# Reviewing a nanobody design against UPF0122 protein BHW43_09035

The starting design was a nanobody seated against a mostly helical face of the *Phascolarctobacterium* UPF0122 protein BHW43_09035.

Target sequence: MSAEEIFAQRMRLGRLFDIYGGLLTAKQKQCLGLYFYDDLSLSEISEELGVSRQAVHDLLKRVEQLLERYEASLKVLSREEELHAKLQQAIDLLETPDEAKKDEAVQMLKELCNEGR

Starting nanobody: EVQLLESGGGEVQPGGSLRLSCAASGFTFSRYYMSWYRQAPGKQREWVSVILRRGTTYYAESVKGRFTISRDNAKNTLYLQMSSLRAEDTAVYYCAKYEPYYNNSDYLYWGQGTLVTVKP

A model of the two together, with the target as the first chain:
């Protein structure tokens, strides 16, 4: 796994934790909070929680799998990314002084208002 | 307001070295991941390197061993030390501020960029 893939997976997991963290146990939230909010290494978390580094690694792996299962079913992150992309497209159109592009942006926004409601 | 001001770009010969700087303001610099991206003419913007709040670094494979990202939290400044430069490194280099949990461009704040040209 490349360094870019490792970093991207870390960032993805952090976003999933932000979205689904309320569904985790207190121990899971504590460990992930140290990892993502406090930016601690596995060794530092191991010392903080009084468990082995391998136990921290195994817990993070299990929670990663759990969060991915939630996302596969609920798709909250996927829909958020899609919404942001569409909103950015509308903003780009509106920043161009063109009446046809203004109308296009308005139609995009009207469609977004109808889709998830 | 978040501001990111890159500097240090210029022309260099192949094999040369250059140090880029990014002066940051409008946010608590030490609390955020910071990264470099680059965009060559006609290509998509690509990730180069990131440095986490506590100094852990990641590098794109194409620059690993040649580039070093660093930060000075006291000066609110991000750096990219580039060495063994190649023609393929010619690009506009962008400083970027991450929100901690997002890794797509819709959640990044960008500087204006600084041009690095490696002569043929």
């Amino acid at each position: 796994m490349s360094a870019e893939e490792i970093f991207a997976q870390r960032m993805r997991l952090g976003r999933l934790f932000d979205i689904y963290g309320g569904l985790l146990t207190a121990k899971q939230k504590q460990c992930l909070g140290l990892y993502f909010y406090d930016d601690l290494s596995l060794s530092e978390i191991s010392e903080e929680l009084g468990v082995s580094r391998q136990a921290v690694h195994d817990l993070l792996k299990r929670v990663e799998q759990l969060l991915e299962r939630y996302e596969a079913s609920l798709k909250v992150l996927s829909r958020e990314e899609e919404l942001h992309a569409k909103l950015q497209q509308a903003i780009d159109l509106l920043e161009t002084p063109d009446e046809a592009k203004k109308d296009e942006a308005v139609q995009m926004l009207k469609e977004l208002c109808n889709e998830g409601r | 307001e978040v501001q990111l001001l890159e500097s240090g770009g210029g022309e260099v010969q192949p094999g040369g070295s250059l140090r880029l700087s990014c002066a940051a303001s409008g946010f608590t610099f030490s609390r955020y991941y910071m990264s470099w991206y680059r965009q060559a003419p006609g290509k998509q913007r690509e990730w180069v390197s990131v440095i986490l709040r506590r100094g852990t670094t990641y590098y794109a494979e194409s620059v690993k061993g040649r580039f070093t990202i660093s930060r000075d939290n006291a000066k609110n400044t991000l750096y990219l030390q580039m060495s063994s430069l190649r023609a393929e490194d010619t690009a506009v280099y962008y400083c970027a501020k991450y929100e901690p949990y997002y890794n797509n461009s819709d959640y990044l704040y960008w500087g204006q960029g600084t041009l690095v040209t490696v002569k043929p």

Binder residues Tyr33, Val50, Leu52, Tyr58 and Tyr98 surrounded target Phe7. In the CDR2 loop, Arg53 and Arg54 met the target's acidic patch around Asp39 and Glu44, while CDR3 lay across target Met11, Gly14 and Arg15. Numbering is sequential along each chain, not by an antibody scheme.

All structures and binding effects were computed, not measured, and may be mistaken. Each step was compared with the parent sequence, the best design up to that point.

## Step 1: p.Tyr101Phe + p.Asn103Asp

This pair was predicted to be harmless but brought no gain. Phe101 still touched target Phe36 and Tyr37 and exchanged Arg15 for Met11, which binder residue 103 released.

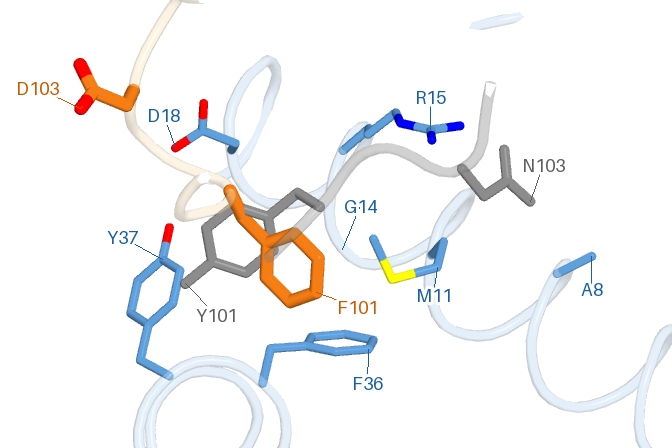
Binder p.Tyr101Phe + p.Asn103Asp, old side chains gray and new orange, with target Met11, Phe36 and Tyr37 in blue. Dashes in these pictures mark polar contacts in a single prediction; the text follows the consensus of the predictions, so the two can differ.

## Step 2: p.Tyr102His + p.Asn103Phe

The predicted effect was neutral, so the parent sequence stayed. Both new rings only grazed target Arg15, suggesting that the earlier packing against Arg15 and Met11 had contributed little.

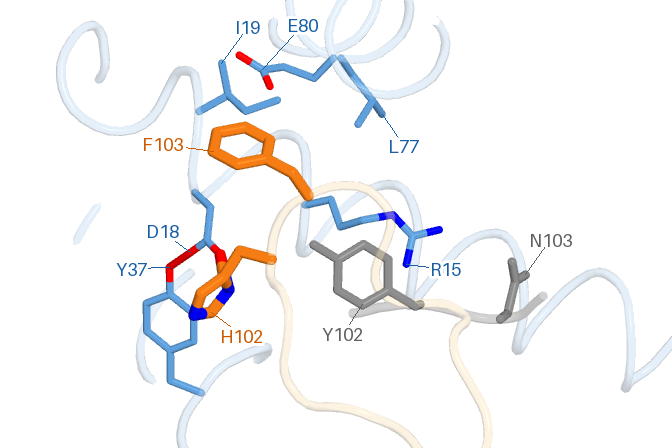
Binder p.Tyr102His + p.Asn103Phe near target Arg15 and Asp18, with the old binder overlaid on the new pose.

## Step 3: p.Tyr59Ile + p.Glu99Pro

Predicted to be helpful, these substitutions were carried forward. Residue 59 still only brushed target Ala3, and Pro99 made no lasting contact. However, binder Tyr102 gained target Met11, Gly14 and Phe36 as binder Tyr101 left Gly14. Proline restricts the backbone and may have reshaped CDR3, though neither substitution was tested alone.

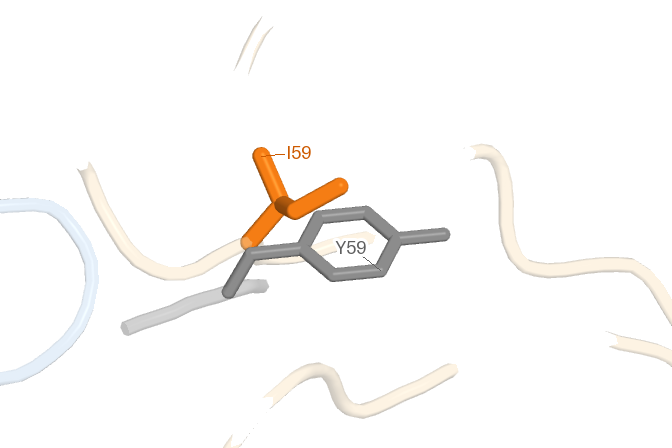
Binder p.Tyr59Ile, with no target residue near enough to draw.

## Step 4: p.Tyr33Phe + p.Tyr98Gly

The combination was predicted to be harmful and was dropped. Lacking a hydroxyl, Phe33 lost the hydrogen bonds to target Arg10 and Asp39, while Gly98 removed a ring from target Phe7 and Met11. Either loss could have been responsible.

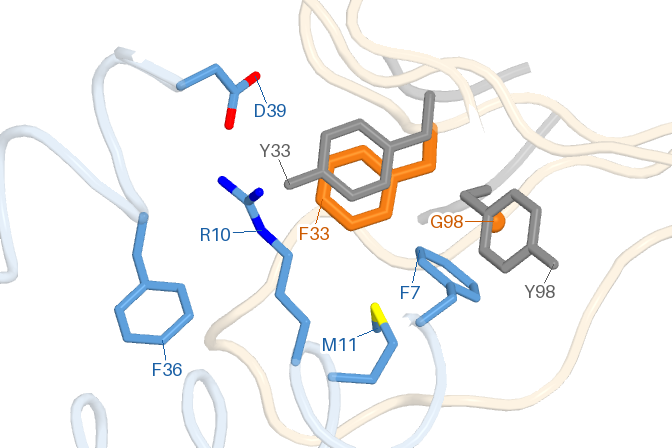
Binder p.Tyr33Phe + p.Tyr98Gly beside target Phe7, Arg10, Met11 and Asp39.

## Step 5: p.Arg53Lys + p.Ile59Tyr

A harmful effect was predicted. Arg53 had hydrogen-bonded to the backbone of target Phe36 and Tyr37 and formed a salt bridge with Asp39. Lysine, without arginine's broad guanidinium group, lost the Phe36 bond and the bridge. Binder Tyr102 also withdrew from target Met11, Gly14 and Arg15.

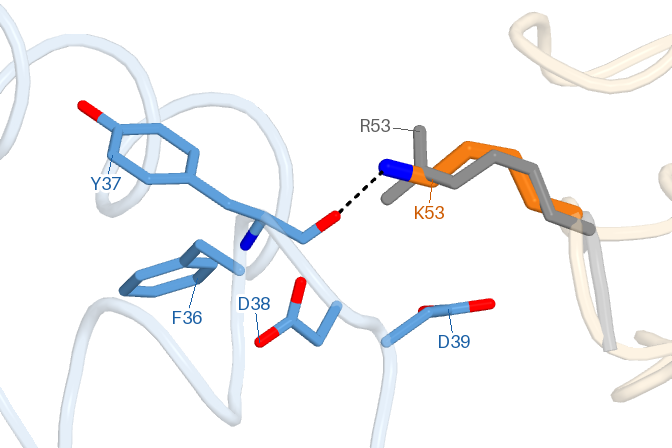
Binder p.Arg53Lys beside target Phe36, Tyr37 and Asp39.

## Step 6: p.Tyr33Phe + p.Arg53Lys

Together these were predicted to be harmless, though they were not adopted. Both positions shed the same polar bonds as before. That tolerance pointed to p.Tyr98Gly and p.Ile59Tyr as the likelier costs in steps 4 and 5.

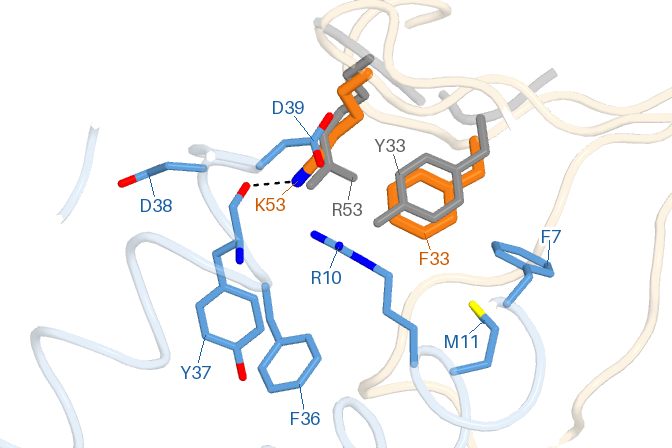
Binder p.Tyr33Phe + p.Arg53Lys with target Arg10, Phe36 and Asp39.

## Step 7: p.Asn103Phe + p.Tyr107Gly

This pair was predicted to be helpful and entered the parent sequence. Where Asn103 had skimmed target Asp18, Phe103 settled among Arg15, Asp18, Ile19, Leu77 and Glu80, and the backbones of binder residues 102 and 103 hydrogen-bonded to Asp18. Residue 107 had no stable contact before or after.

Covering the hydrophobic target residues Ile19 and Leu77 plausibly helped. Yet Phe103 had not settled there in step 2, so it probably needed support from the surrounding loop.

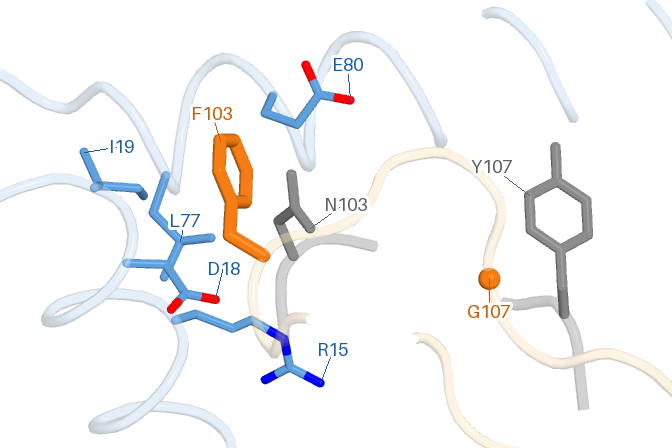
Binder p.Asn103Phe + p.Tyr107Gly with target Asp18, Ile19 and Leu77.

## Step 8: p.Arg53Lys + p.Tyr98Gly

The prediction was strongly harmful. Packing between residue 98 and target Phe7 and Met11 vanished, Lys53 made fewer polar bonds, and the nanobody shifted. Binder Tyr33 also lost its bonds to target Arg10 and Asp39. Weakening two anchors together may have unseated the binder.

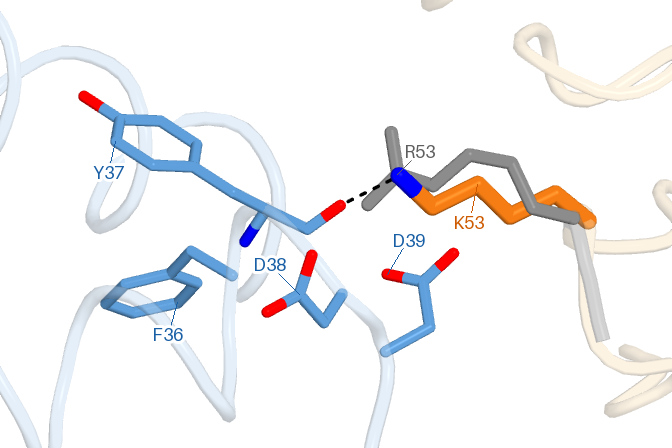
Binder p.Arg53Lys near target Tyr37 and Asp39.

## Step 9: p.Pro100Glu

This single substitution was predicted to be helpful and was kept. Neither residue held a contact with the target, so the contacts left the gain unexplained.

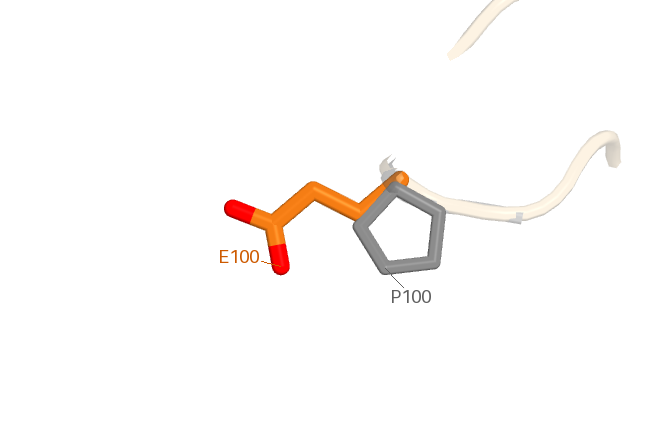
Binder p.Pro100Glu, with no target residue within drawing range.

## Step 10: p.Tyr58Val + p.Tyr101His

These changes were predicted to be very harmful. The smaller Val58 kept target Phe7 but traded Ile6 for Ala3, and binder Leu52, Arg53 and Tyr102 each lost some packing. Residue 101 was peripheral before and after, making the missing ring at 58 the likelier, though unproven, cause.

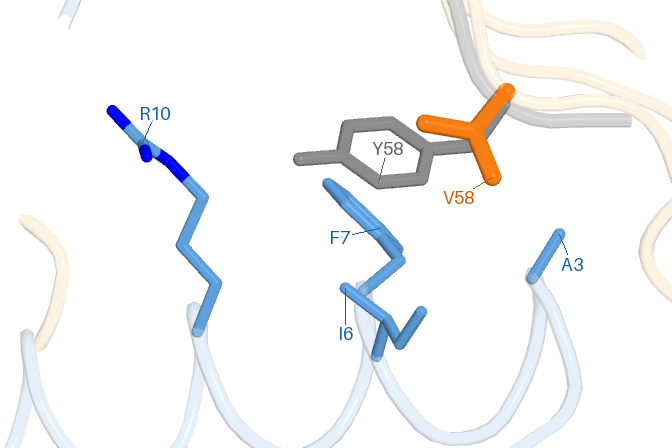
Binder p.Tyr58Val beside target Ala3, Ile6 and Phe7.

## Step 11: p.Tyr101Gly + p.Tyr102Gln

Replacing both tyrosines was predicted to be harmful. Tyr102 had nestled among target Met11, Gly14, Arg15, Asp18, Phe36 and Tyr37, whereas Gln102 held none of them. Residue 101 remained marginal. Binder Phe103 left target Ile19 and took over part of the vacated surface, hinting that this site favored an aromatic ring.

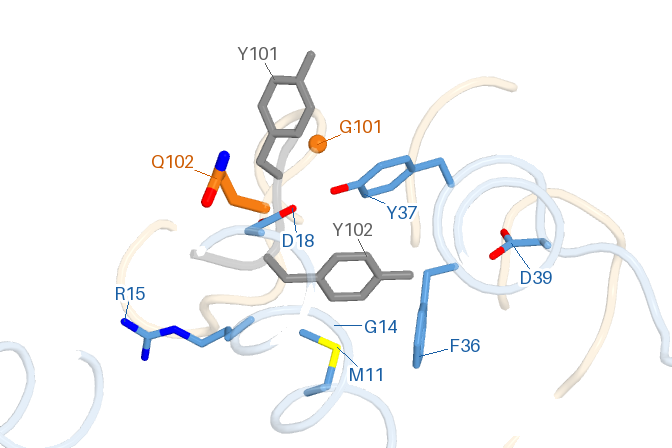
Binder p.Tyr101Gly + p.Tyr102Gln with target Met11, Gly14, Asp18 and Phe36.

## Step 12: p.Arg54Lys

Lysine was predicted to be harmless here, and the parent sequence stood. It stayed against target Asp39 but lost Leu40 and the Glu44 salt bridge, which therefore seemed dispensable.

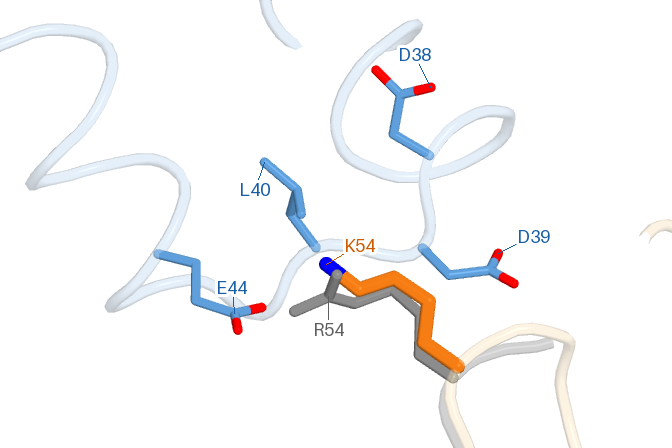
Binder p.Arg54Lys near target Asp39, Leu40 and Glu44.

## Step 13: p.Tyr33Trp + p.Phe103Gly

A large harmful effect was predicted. Trp33 preserved its packing but lost the hydrogen bond to target Arg10. Gly103 retained only the backbone bond to target Asp18, and uncovering Ile19 and Leu77 was plausibly the greater loss.

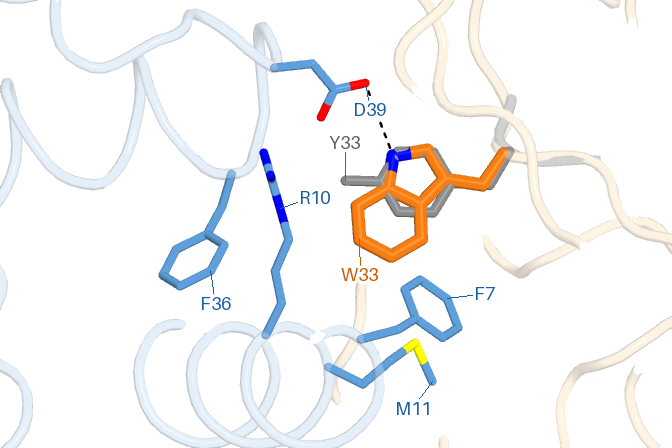
Binder p.Tyr33Trp beside target Phe7, Arg10 and Asp39.

## Step 14: p.Tyr98Ile + p.Asn104Ser

This step was predicted to be markedly harmful. Ile98 lost target Phe7 and scarcely reached Met11, while residue 104 stayed off the interface. Binder Tyr102 also lost hydrogen bonds to target Asp18 and Phe36. A shorter, branched side chain apparently could not replace the ring at 98, although Ser104 may have disturbed the loop too.

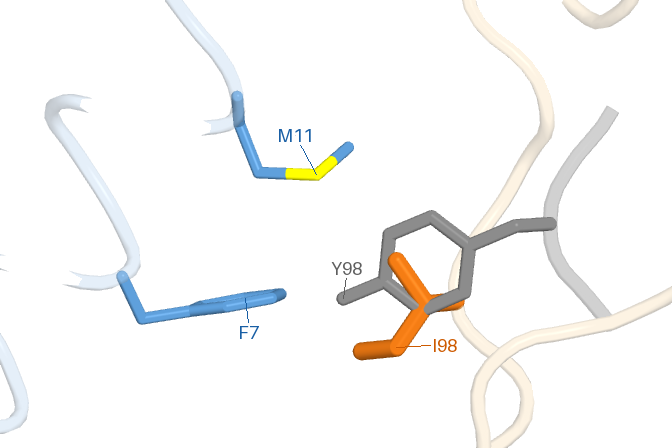
Binder p.Tyr98Ile with target Phe7 and Met11.

## Step 15: p.Arg54Glu

Reversing the charge was predicted to be harmful. Glu54 kept only target Asp39, just as the tolerated lysine had. The difference was therefore probably electrostatic, with a carboxylate now facing target Asp39 and Glu44.

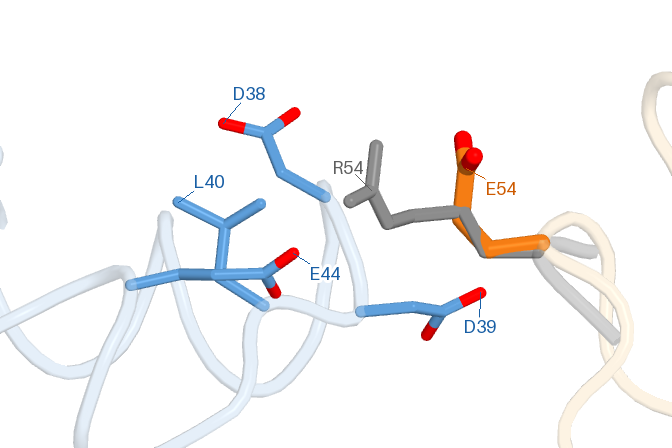
Binder p.Arg54Glu near target Asp38, Asp39 and Glu44.

## Step 16: p.Leu52Ile + p.Tyr58Val

The pair was predicted to be severely harmful. Leu52 had rested on target Arg10, and Tyr58 on target Ile6 and Phe7. The variant could not be placed reliably, so its contacts were unknown, but it shared Val58 with step 10.

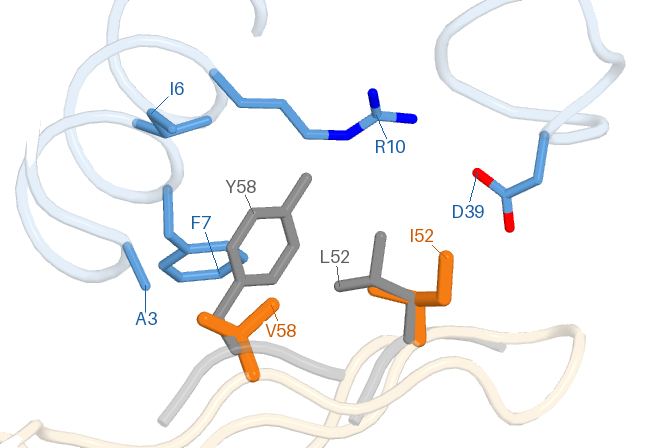
Binder p.Leu52Ile + p.Tyr58Val with target Ile6, Phe7 and Arg10.

## Step 17: p.Leu52Tyr + p.Phe103Asn

The modelled effect was very harmful. Tyr52 gained target Phe7 and a hydrogen bond to Arg10, but binder Tyr58 slipped off Phe7. The small, polar Asn103 kept only its backbone bond to target Asp18, again suggesting that the ring mattered.

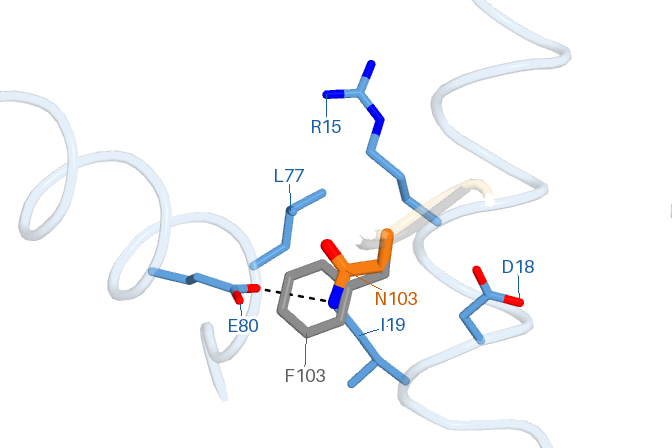
Binder p.Phe103Asn near target Asp18, Ile19 and Leu77.

## Step 18: p.Ile59Tyr + p.Glu100Pro

Restoring these starting residues was predicted to be strongly harmful. Neither position engaged the target appreciably, and binder Phe103 merely lost target Arg15. The contacts explained little, but the direction agreed with steps 5 and 9.

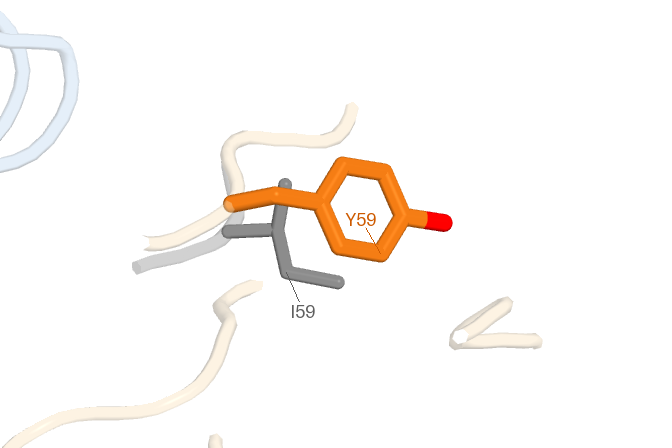
Binder p.Ile59Tyr, with no target residue close enough to show.

## Step 19: p.Tyr33Arg + p.Phe103Trp

Predicted to be harmless, this pair left the parent sequence in place. Arg33 gave up tyrosine's packing and hydrogen bonds, while Trp103 still covered target Ile19 and Leu77, losing Arg15 and adding Val76. Binder Glu61 gained a backbone hydrogen bond to target Glu4, bringing like charges together. Gains and losses may have cancelled.

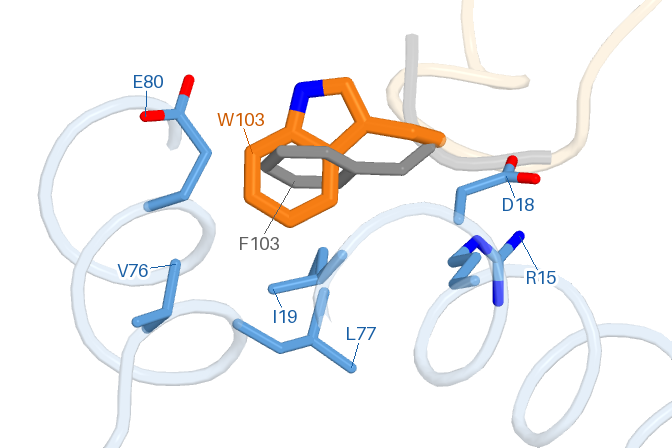
Binder p.Phe103Trp among target Ile19, Val76 and Leu77.

## The final design and what the target favored

The best design came from step 9 and carried p.Tyr59Ile + p.Glu99Pro + p.Pro100Glu + p.Asn103Phe + p.Tyr107Gly. It was predicted to bind far better than the start, with a confidently modelled interface.

Final nanobody: EVQLLESGGGEVQPGGSLRLSCAASGFTFSRYYMSWYRQAPGKQREWVSVILRRGTTYIAESVKGRFTISRDNAKNTLYLQMSSLRAEDTAVYYCAKYPEYYFNSDGLYWGQGTLVTVKP

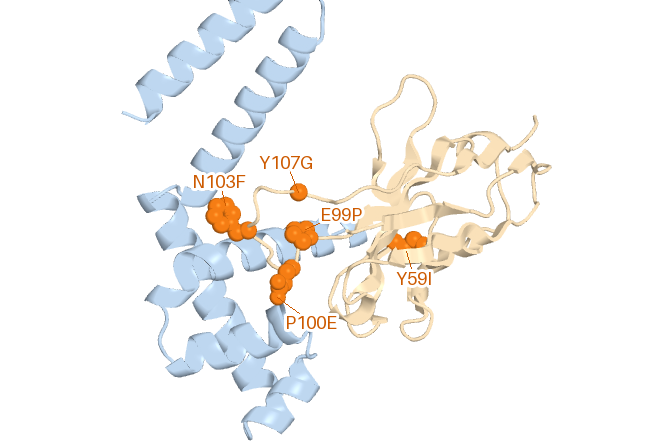
The final complex, target pale blue and binder pale orange, with side chains that differ from the start as orange spheres.

The predictions favored aromatic side chains on three target patches: binder Tyr58 and Tyr98 around target Phe7, binder Tyr102 between target Met11 and Phe36, and binder Phe103, or possibly tryptophan, over target Ile19 and Leu77. Every variant that replaced one of these seated rings with a nonaromatic residue fared worse, although each carried a second substitution.

Near target Asp39, the predictions favored a positive residue over glutamate at binder position 54. Arg53 made richer contacts than lysine, which was tolerated in only one pairing, while the Tyr33 hydroxyl appeared expendable. They also favored retaining Ile59, Pro99, Glu100 and Gly107 as a set, despite little direct contact. The changes to avoid were shrinking the aromatic anchors, placing an acid at 54, and returning to Tyr59 and Pro100.